# Design review: a nanobody against a glutaredoxin domain-containing protein

Target, a eukaryotic glutaredoxin domain-containing protein (possibly one domain of it): MGLLASRPSGSAMDIESTISENDMVVFATSTCPFCAQAISRLQQEGFEPKVIYLDGATRSVLASKTGQTSVPQVFVKSQFIGGCNDGGLGGTLPLLANGTIKEMMES

Starting nanobody, numbered sequentially rather than by an antibody scheme: QVQLVESGGGLVQAGGSLRLSCAASGSSISNYLVGWYRQAPGKQRELVAAIYRSRILNYADSVKGRFTLSRDNAKNTVYLQMNSLKPEDTAVYYCNVGGVTEYWGQGTQVTVSS

In silico complex, binder last:
């Protein structure tokens, strides 16, 4: 769950609407160094990711959607790009380095 | 809504080649990340290769130099050319749009005999 004013966590509908309503979403846990790295690098490039902190139930729902259990899990324009350095379709840092994330956000 | 149909699988001898196709209908996939994945019995599904527009994003180390991605946007189709096939490449191959489980095809079986 994100900040206390955020929507309740725990359902597939909440995850789906978060992904569809935000151009850039990072699903994280609060003590994850790779999550912090991915978030920080995205911010350095001028993006403002929506950060959602997972609990066990929402982590299971997310894993069912992406096929991965590790964090972070990053979505850009409703597409799963992976974690920090790998996963999904390549991961945040590689897809930032080759310009793919910037191209997705500009489309 | 996108519907995906994989084709081009089959039985082939080691050292042979196959060309897989992932044909999409319903919507254009030209602005979507498209990935080819494979899953062998008892193993986790693994990313084989991915493309965004004209940019090749990744090849799994085990397939580099042997597999080549391409796309034909007029046909709304992504291809995976698989050369120098090995028995270890035996798996069901799936294409995926957007990286999520709900936009997968049914898969196409590739079986490489020794």
């Amino acid at each position: 769950m994100g900040l206390l004013a955020s929507r309740p966590s725990g359902s597939a509908m909440d995850i789906e609407s978060t992904i569809s309503e935000n151009d850039m979403v990072v699903f994280a846990t609060s003590t994850c160094p790779f999550c912090a790295q991915a978030i920080s690098r995205l911010q350095q490039e001028g993006f403002e990711p929506k950060v959602i902190y997972l609990d066990g139930a929402t982590r299971s729902v997310l894993a069912s959607k992406t096929g991965q259990t590790s964090v972070p899990q990053v979505f850009v324009k409703s597409q799963f790009i992976g974690g920090c350095n790998d996963g999904g379709l390549g991961g945040t840092l590689p897809l930032l380095a080759n310009g793919t994330i910037k191209e997705m956000m500009e489309s | 809504q996108v519907q995906l149909v994989e084709s081009g699988g089959g039985l082939v001898q080691a050292g042979g080649s196959l060309r897989l196709s992932c044909a999409a209908s319903g919507s254009s996939i030209s602005n979507y990340l498209v990935g080819w994945y494979r899953q062998a019995p008892g193993k986790q599904r693994e990313l084989v290769a991915a493309i965004y527009r004209s940019r090749i994003l990744n090849y799994a180390d085990s397939v580099k130099g042997r597999f080549t991605l391409s796309r034909d946007n007029a046909k709304n189709t992504v291809y995976l050319q698989m050369n120098s096939l090995k028995p270890e490449d035996t798996a069901v191959y799936y294409c995926n749009v957007g990286g999520v489980t709900e936009y997968w095809g049914q898969g196409t079986q590739v079986t490489v005999s020794s």

All structures here were predicted, and every statement about binding was computed from them rather than measured.

Trial 1. Within the binder, the G99L replacement decreased predicted affinity for the target. G99, in CDR3, had only grazed the target's T66, F80 and L89, whereas the leucine packed against F80. Elsewhere, the binder's N31 lost its backbone hydrogen bond to the target's Q79, and the binder's T101 lost hydrogen bonds to the backbone of the target's S64 and K65. In this setting, the new hydrophobic contact apparently did not make up for the lost polar ones. The starting design was kept.

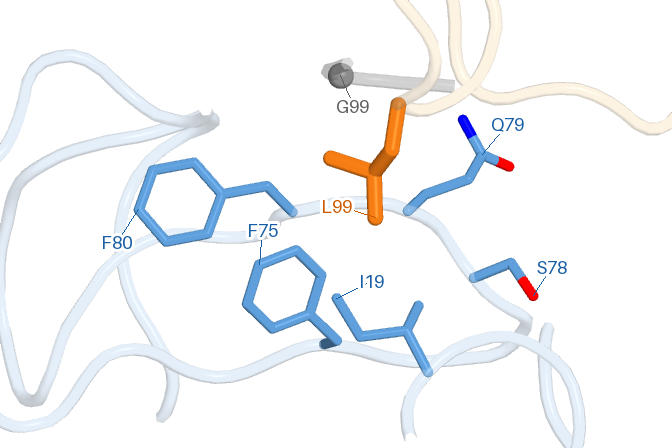
G99L near the target's S78, Q79 and F80, with the old binder laid onto the new pose; in the close-ups the old side chain is gray, the new one orange and the target's residues blue. The close-ups each come from a single predicted structure, whose polar contacts are dashed; the discussion ignores those that don't recur across predictions.

Trial 2. S30R+L57R+E102R yielded a binder predicted to grip the target more firmly than the starting design. In CDR2, L57 had packed on the target's L95. The arginine instead packed on the target's T100, hydrogen-bonded to T100 and the N98 backbone, and formed a salt bridge with E103. That is a natural fit for a long side chain with a charged, hydrogen-donating tip. Position 30, in CDR1, made no lasting contact before or after. In CDR3, E102 had paired with the target's K65 while lying close to the like-charged E16, and R102 had no steady partner.

The binder's N58 also gained a hydrogen bond to the backbone of the target's L89, while its L33 stopped packing on Q79 and its R53 lost a salt bridge to E103. Although R57 made the most visible gains, the credit could not be divided among the replacements. All three were carried forward as the best design so far.

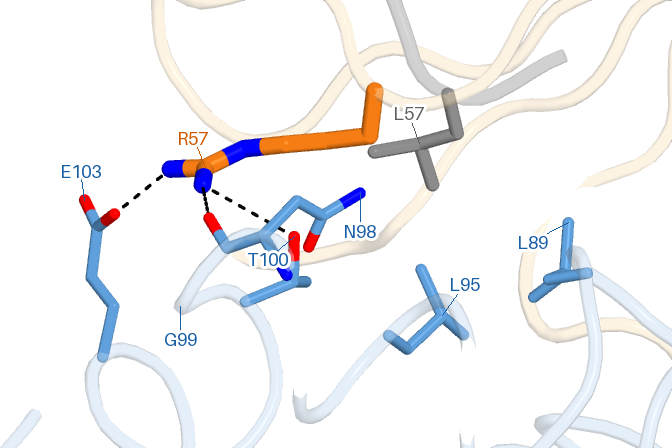
L57R with the target's L95, N98, T100 and E103.

Trial 3. The L33I variant was predicted to bind about as well as the best design so far. L33, in CDR1, had made a backbone hydrogen bond to the target's Q79 and packed on L89, T100 and M104. Isoleucine kept all of this except the T100 contact. The binder's Y37 and N58 lost their contacts with the target's L89, and its R57 lost a hydrogen bond to the N98 backbone, at no evident cost. This largely hydrophobic patch seemed to accept either branched side chain, and L33 stayed.

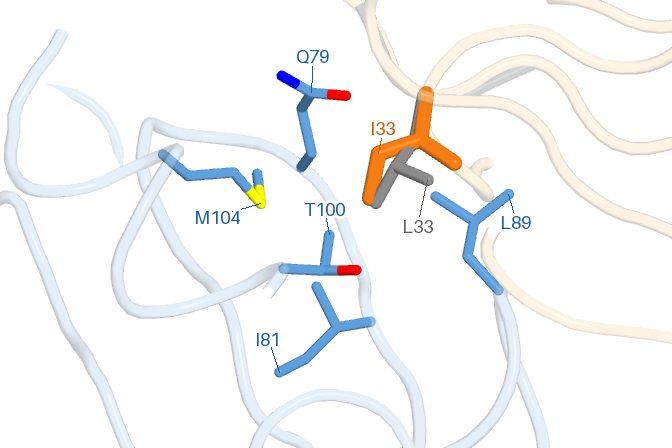
L33I with the target's Q79, L89, T100 and M104.

Trial 4. In the presence of Y52N+R57T+T101L, modelled binding appeared greatly diminished. The variant could not be placed reliably on the target, so only the former contacts could be read. In CDR2, Y52 had packed on the target's T100, E103 and M104 and hydrogen-bonded to S107, while R57 had engaged N98, T100 and E103. In CDR3, T101 had packed on the target's K65 and T66 and hydrogen-bonded to the backbone of S64 and K65. The replacements removed an aromatic ring, a positive charge and a hydroxyl at once, so none could be blamed alone. The variant was dropped.

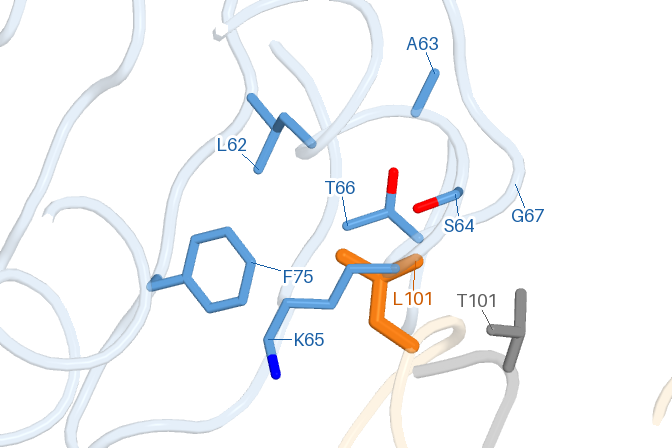
T101L near the target's S64, K65 and T66, with the variant laid onto the earlier design's pose.

Trial 5. The binder was changed by R53Y, and predicted binding was impaired. R53, in CDR2, had only brushed the target's E103 and S107. The tyrosine packed on S107, but the binder's N58 lost its hydrogen bond to the backbone of the target's L89. A positive charge near the acidic E103 may have been worth more than a ring against a small serine, even without a steady salt bridge. R53 was retained.

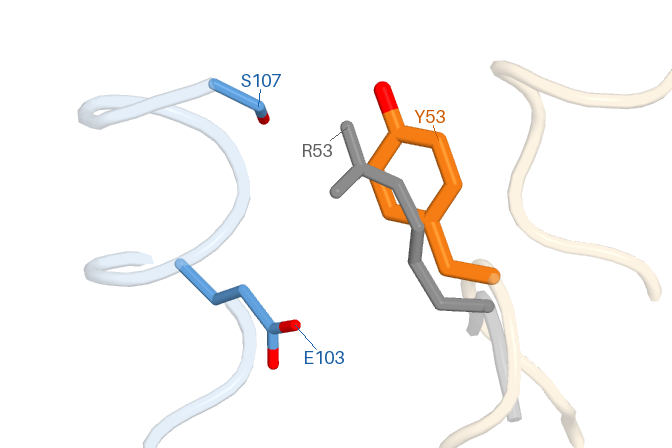
R53Y with the target's E103 and S107.

Trial 6. Checked in silico, G35N+R55I+R57L looked like a large downgrade, with no dependable model of the complex. G35, in CDR1, had lain just within reach of the target's L89, where an added side chain might have been crowded. In CDR2, R55 had made marginal contact with the target's E103, and R57 had supplied a salt bridge to it along with hydrogen bonds to N98 and T100. Two positive charges near E103 thus gave way to hydrophobic groups. Either crowding or lost polar pairing could have contributed, and none of the replacements was kept.

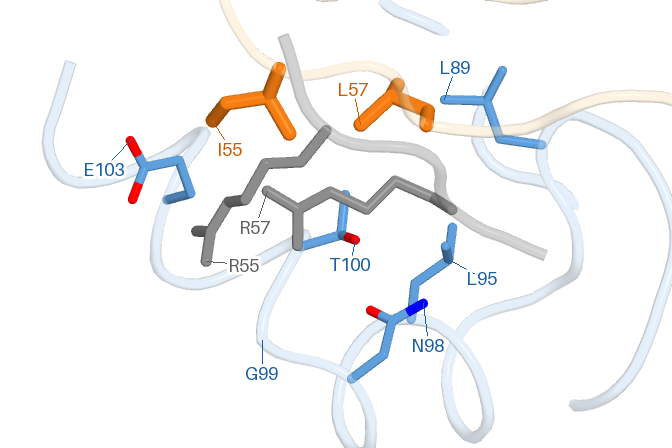
R57L and R55I near the target's N98, T100 and E103.

Trial 7. Y32S lowered the binder's predicted affinity. Y32, in CDR1, had packed against Q79, on a strand of the target, and the serine scarcely reached it. No other contact changed. Serine retains a hydroxyl but lacks the broad ring, which suggested that the useful feature was the surface laid against the glutamine. Y32 stayed.

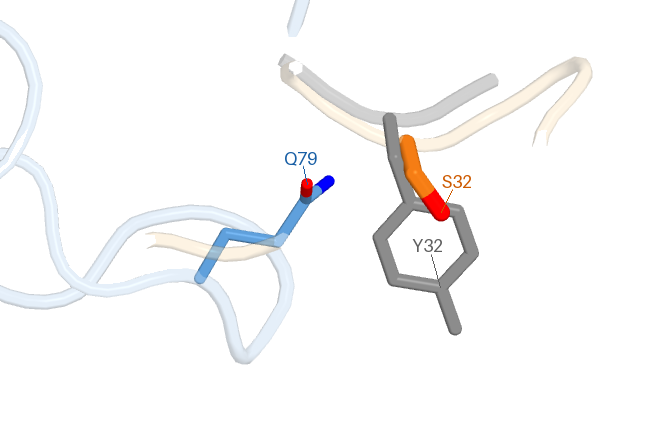
Y32S beside the target's Q79.

Trial 8. Y32K+R57P+N58Y gave a binder expected to hold the target less firmly than the best design so far. K32 still packed on the target's Q79, as the tyrosine had. P57 packed on the target's L95 and T100 and made a backbone hydrogen bond to N98, but lacked the arginine's salt bridge to E103 and hydrogen bond to T100. Next to it in CDR2, N58 had hydrogen-bonded to the backbone of the target's L89, whereas Y58 only skimmed N98. The binder's T101 also stopped packing on the target's K65. The weaker polar network around CDR2 was a plausible cause, though no replacement was isolated. The set was discarded.

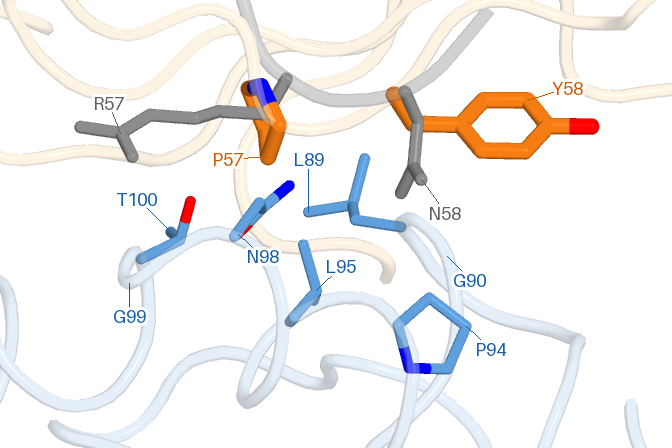
R57P and N58Y with the target's L89, L95, N98 and T100.

Trial 9. The L33M variant was predicted to bind tighter than the best design so far. Methionine preserved the backbone hydrogen bond to the target's Q79 and the packing on L89 and T100, and it exchanged M104 for L95. Its unbranched, flexible chain may have fitted this patch better than either leucine or isoleucine. Farther away, the binder's R102 gained a salt bridge with the target's E16, while also approaching the like-charged K65. The binder's Y37 stopped packing on L89, and its R57 lost a hydrogen bond to the N98 backbone. M33 was carried forward.

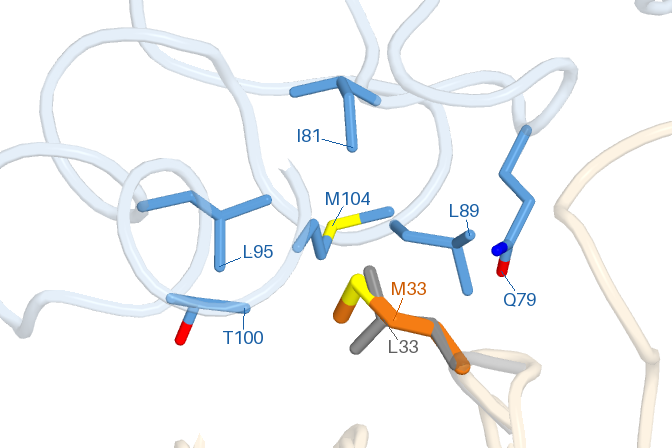
L33M with the target's Q79, L89, L95, T100 and M104.

Trial 10. With Y52R, computed binding appeared sharply reduced, and no reliable pose emerged. The tyrosine had lain across the target's helical residues T100, E103 and M104 and hydrogen-bonded to S107. An arginine could in principle have paired with E103, but the result suggested that this site needed the flat, mostly nonpolar ring more than another charge. Y52 was kept.

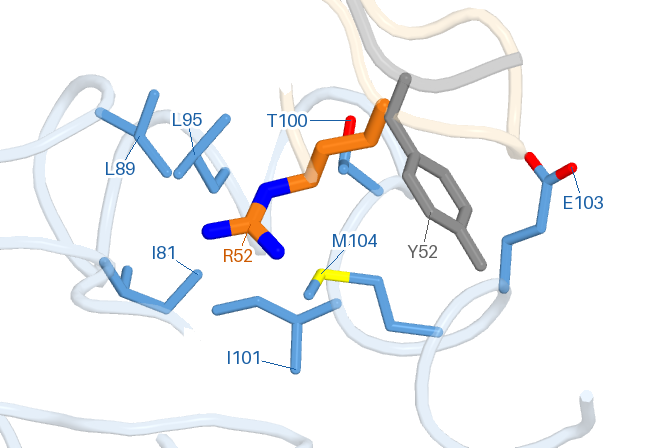
Y52R near the target's T100, E103 and M104, with the variant laid onto the earlier design's pose.

Trial 11. G98R brought a severe impairment of predicted binding and left the binder without a convincing placement. G98, in CDR3, had formed a backbone-to-backbone hydrogen bond with F80, on a strand of the target. Glycine allows a close approach and backbone angles that other residues adopt poorly, and a large side chain may have interfered with either. The glycine remained.

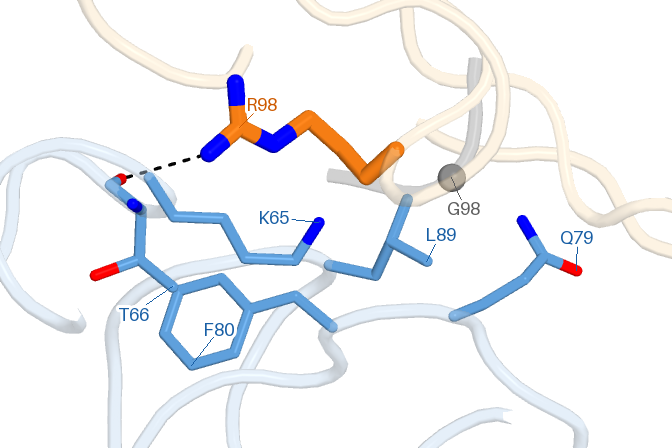
G98R near the target's K65, T66, Q79 and F80.

Trial 12. Checked computationally, Y32F looked like a wash. Phenylalanine packed on the target's Q79 just as tyrosine had, which implied that the hydroxyl was dispensable. The binder's R102 lost both its salt bridge with the target's E16 and its unfavorable proximity to K65, changes that may have offset each other. The best design so far kept Y32.

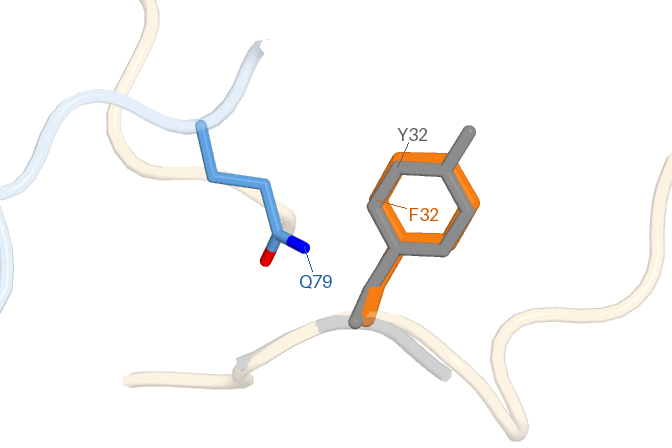
Y32F beside the target's Q79.

Trial 13. The Y52K replacement greatly decreased predicted affinity. As with arginine at this position, the complex could not be modelled with confidence. Lysine offers a slender chain and a charged tip, probably a poor substitute for a ring spanning the target's T100, E103 and M104. Both basic residues had now fared badly here despite the nearby glutamate, and Y52 stayed.

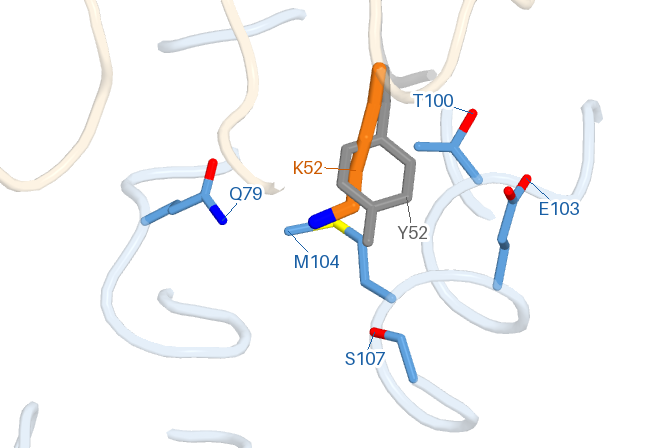
Y52K near the target's T100, E103, M104 and S107, with the variant laid onto the earlier design's pose.

Trial 14. R57L produced a binder predicted to grip far less firmly than the best design so far. This restored the starting residue and isolated position 57. The leucine packed on the target's T100, while the binder's M33 lost its own contact with that residue. The contacts did not explain the size of the drop, since R57 only grazed the target's N98 in the model used for this comparison. Losing the ability to pair with E103, seen after trial 2, was a possible reason. R57 was retained.

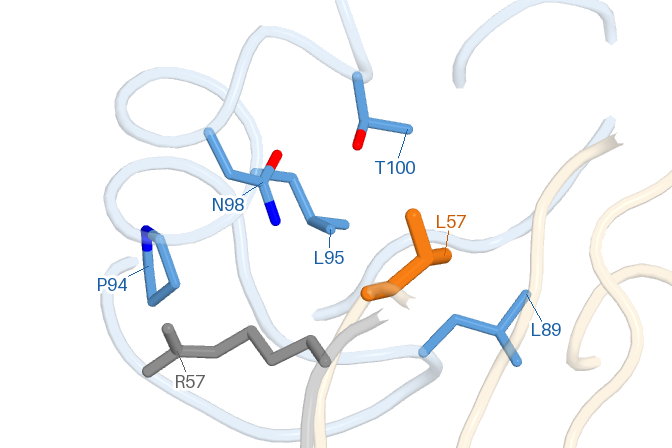
R57L with the target's L95, N98 and T100.

Trial 15. Against the best design so far, the Y32G variant was predicted to bind much more weakly. Without the ring, position 32 hardly touched the target's Q79, and the neighboring binder residue N31 lost its backbone hydrogen bond to Q79 as well. In CDR3, T101 lost hydrogen bonds to the backbone of the target's S64 and K65, although V100 gained packing on T66 and F75. The penalty exceeded that of serine, perhaps because glycine also loosened CDR1. The replacement was dropped.

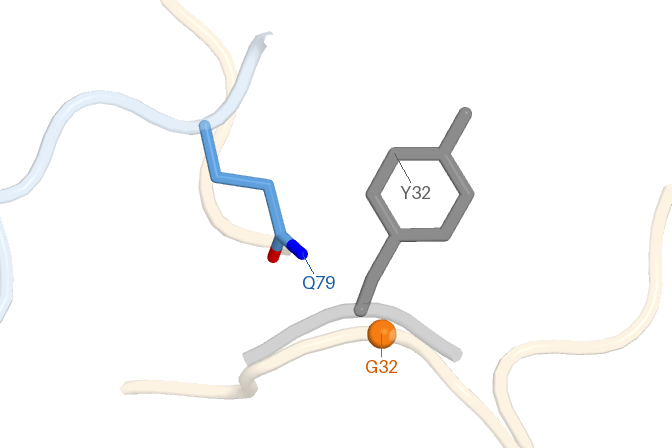
Y32G beside the target's Q79.

Trial 16. In the presence of G99L, now made on the design carrying S30R+L33M+L57R+E102R, predicted binding appeared enhanced. The glycine had again only skimmed the target's T66, F80 and L89, but this time the leucine packed on S78 rather than F80. The binder's V97 gained a backbone hydrogen bond to the target's Q79, and its V100 gained packing on the helical residues E16 and I19. The binder's N31 lost its backbone hydrogen bond to Q79, and its T101 lost bonds to the backbone of S64 and K65.

Those losses resembled the ones in trial 1, but here CDR3 found compensating contacts, which probably accounted for the opposite outcome. Which earlier replacement made that possible was not established. L99 was carried forward.

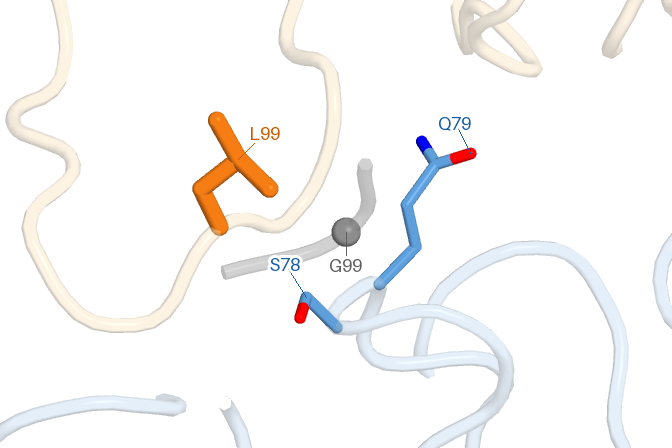
G99L with the target's S78 and Q79, with the old binder laid onto the new pose.

Trial 17. The binder was changed by G98I, and a large loss of predicted binding followed. Isoleucine packed on the target's F80, but the backbone hydrogen bond that glycine had made to it was gone. The binder's L99 also came away from the target's S78, and its framework residue Y37 stopped packing on G88. Together with G98R, this suggested that bulk at position 98, whether charged or hydrophobic, disturbed the close backbone pairing. G98 stayed.

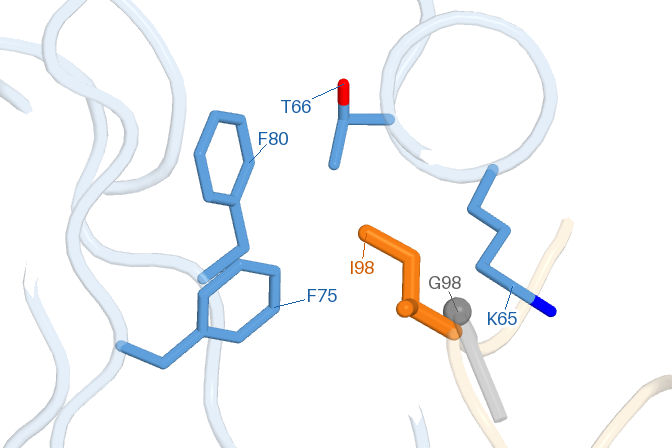
G98I with the target's K65, T66, F75 and F80.

Trial 18. Evaluated in silico, R57P looked like a downgrade. In the best design so far, R57 hydrogen-bonded to the target's N98 and T100, packed on T100 and formed a salt bridge with E103. Proline held no steady contact with the target. New packing by the binder's R55 on E103 and its V100 on F75 evidently did not compensate. As with leucine, the result was consistent with a preference for a long, positively charged side chain, and R57 was kept.

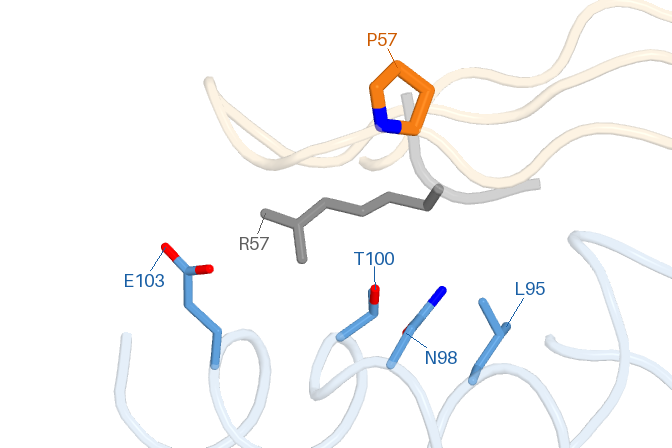
R57P with the target's L95, N98, T100 and E103.

Trial 19. The V100P replacement left predicted affinity essentially unchanged. The binder's V100, in CDR3, had packed on the target's E16, I19 and K65, whereas proline packed only on I19. A small nonpolar side chain against I19 may have been enough, or proline's rigidity may have offset the lost contacts. V100 was retained.

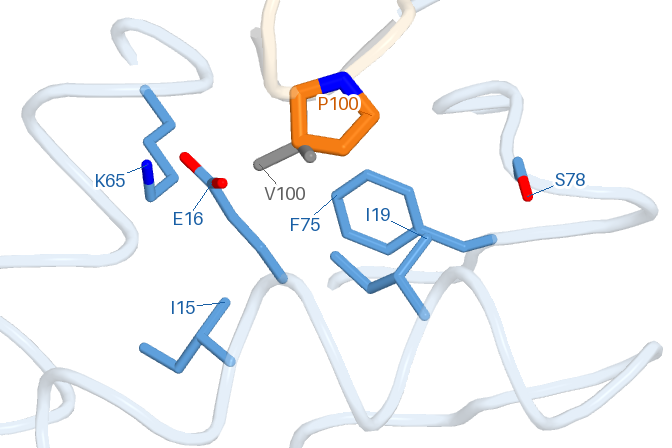
V100P with the target's E16, I19 and K65.

The best design overall was the one from trial 16, carrying S30R+L33M+L57R+G99L+E102R. It was predicted to bind far better than the starting nanobody, and its interface was modelled with confidence.

Final sequence: QVQLVESGGGLVQAGGSLRLSCAASGSSIRNYMVGWYRQAPGKQRELVAAIYRSRIRNYADSVKGRFTLSRDNAKNTVYLQMNSLKPEDTAVYYCNVGLVTRYWGQGTQVTVSS

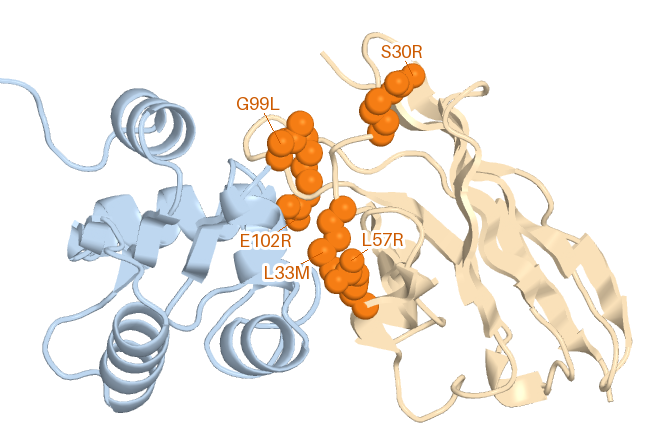
The whole final complex, with the target pale blue, the binder pale orange and the side chains that differ from the start as orange spheres.

Along the target's Q79–F80 strand, the predictions favor close backbone pairing, supplied by the binder's M33, V97 and G98. They favor glycine at binder position 98 and an aromatic ring at 32 against Q79, where tyrosine and phenylalanine served equally. On the patch formed by the target's L89, L95 and T100, they favor methionine at binder position 33 over leucine or isoleucine. The binder's L47, Y37 and N58 contacted the target's G88–G90 loop in the final model, but were never tested alone.

At the target's T100, E103 and M104, the predictions favor tyrosine at binder position 52, with arginine at 57 reaching N98, T100 and E103. Arginine was also preferred to tyrosine at 53. In CDR3, they allow valine or proline at 100 against the target's I19, and favor leucine at 99 only in the later design, where it lay against S78. The separate value of the binder's R30 and R102 remained unknown, although R102 ended up hydrogen-bonded to the backbone of the target's T66. The predictions argue against bulk at binder position 98, a basic residue in place of the ring at 52, serine or glycine at 32, and leucine or proline at 57.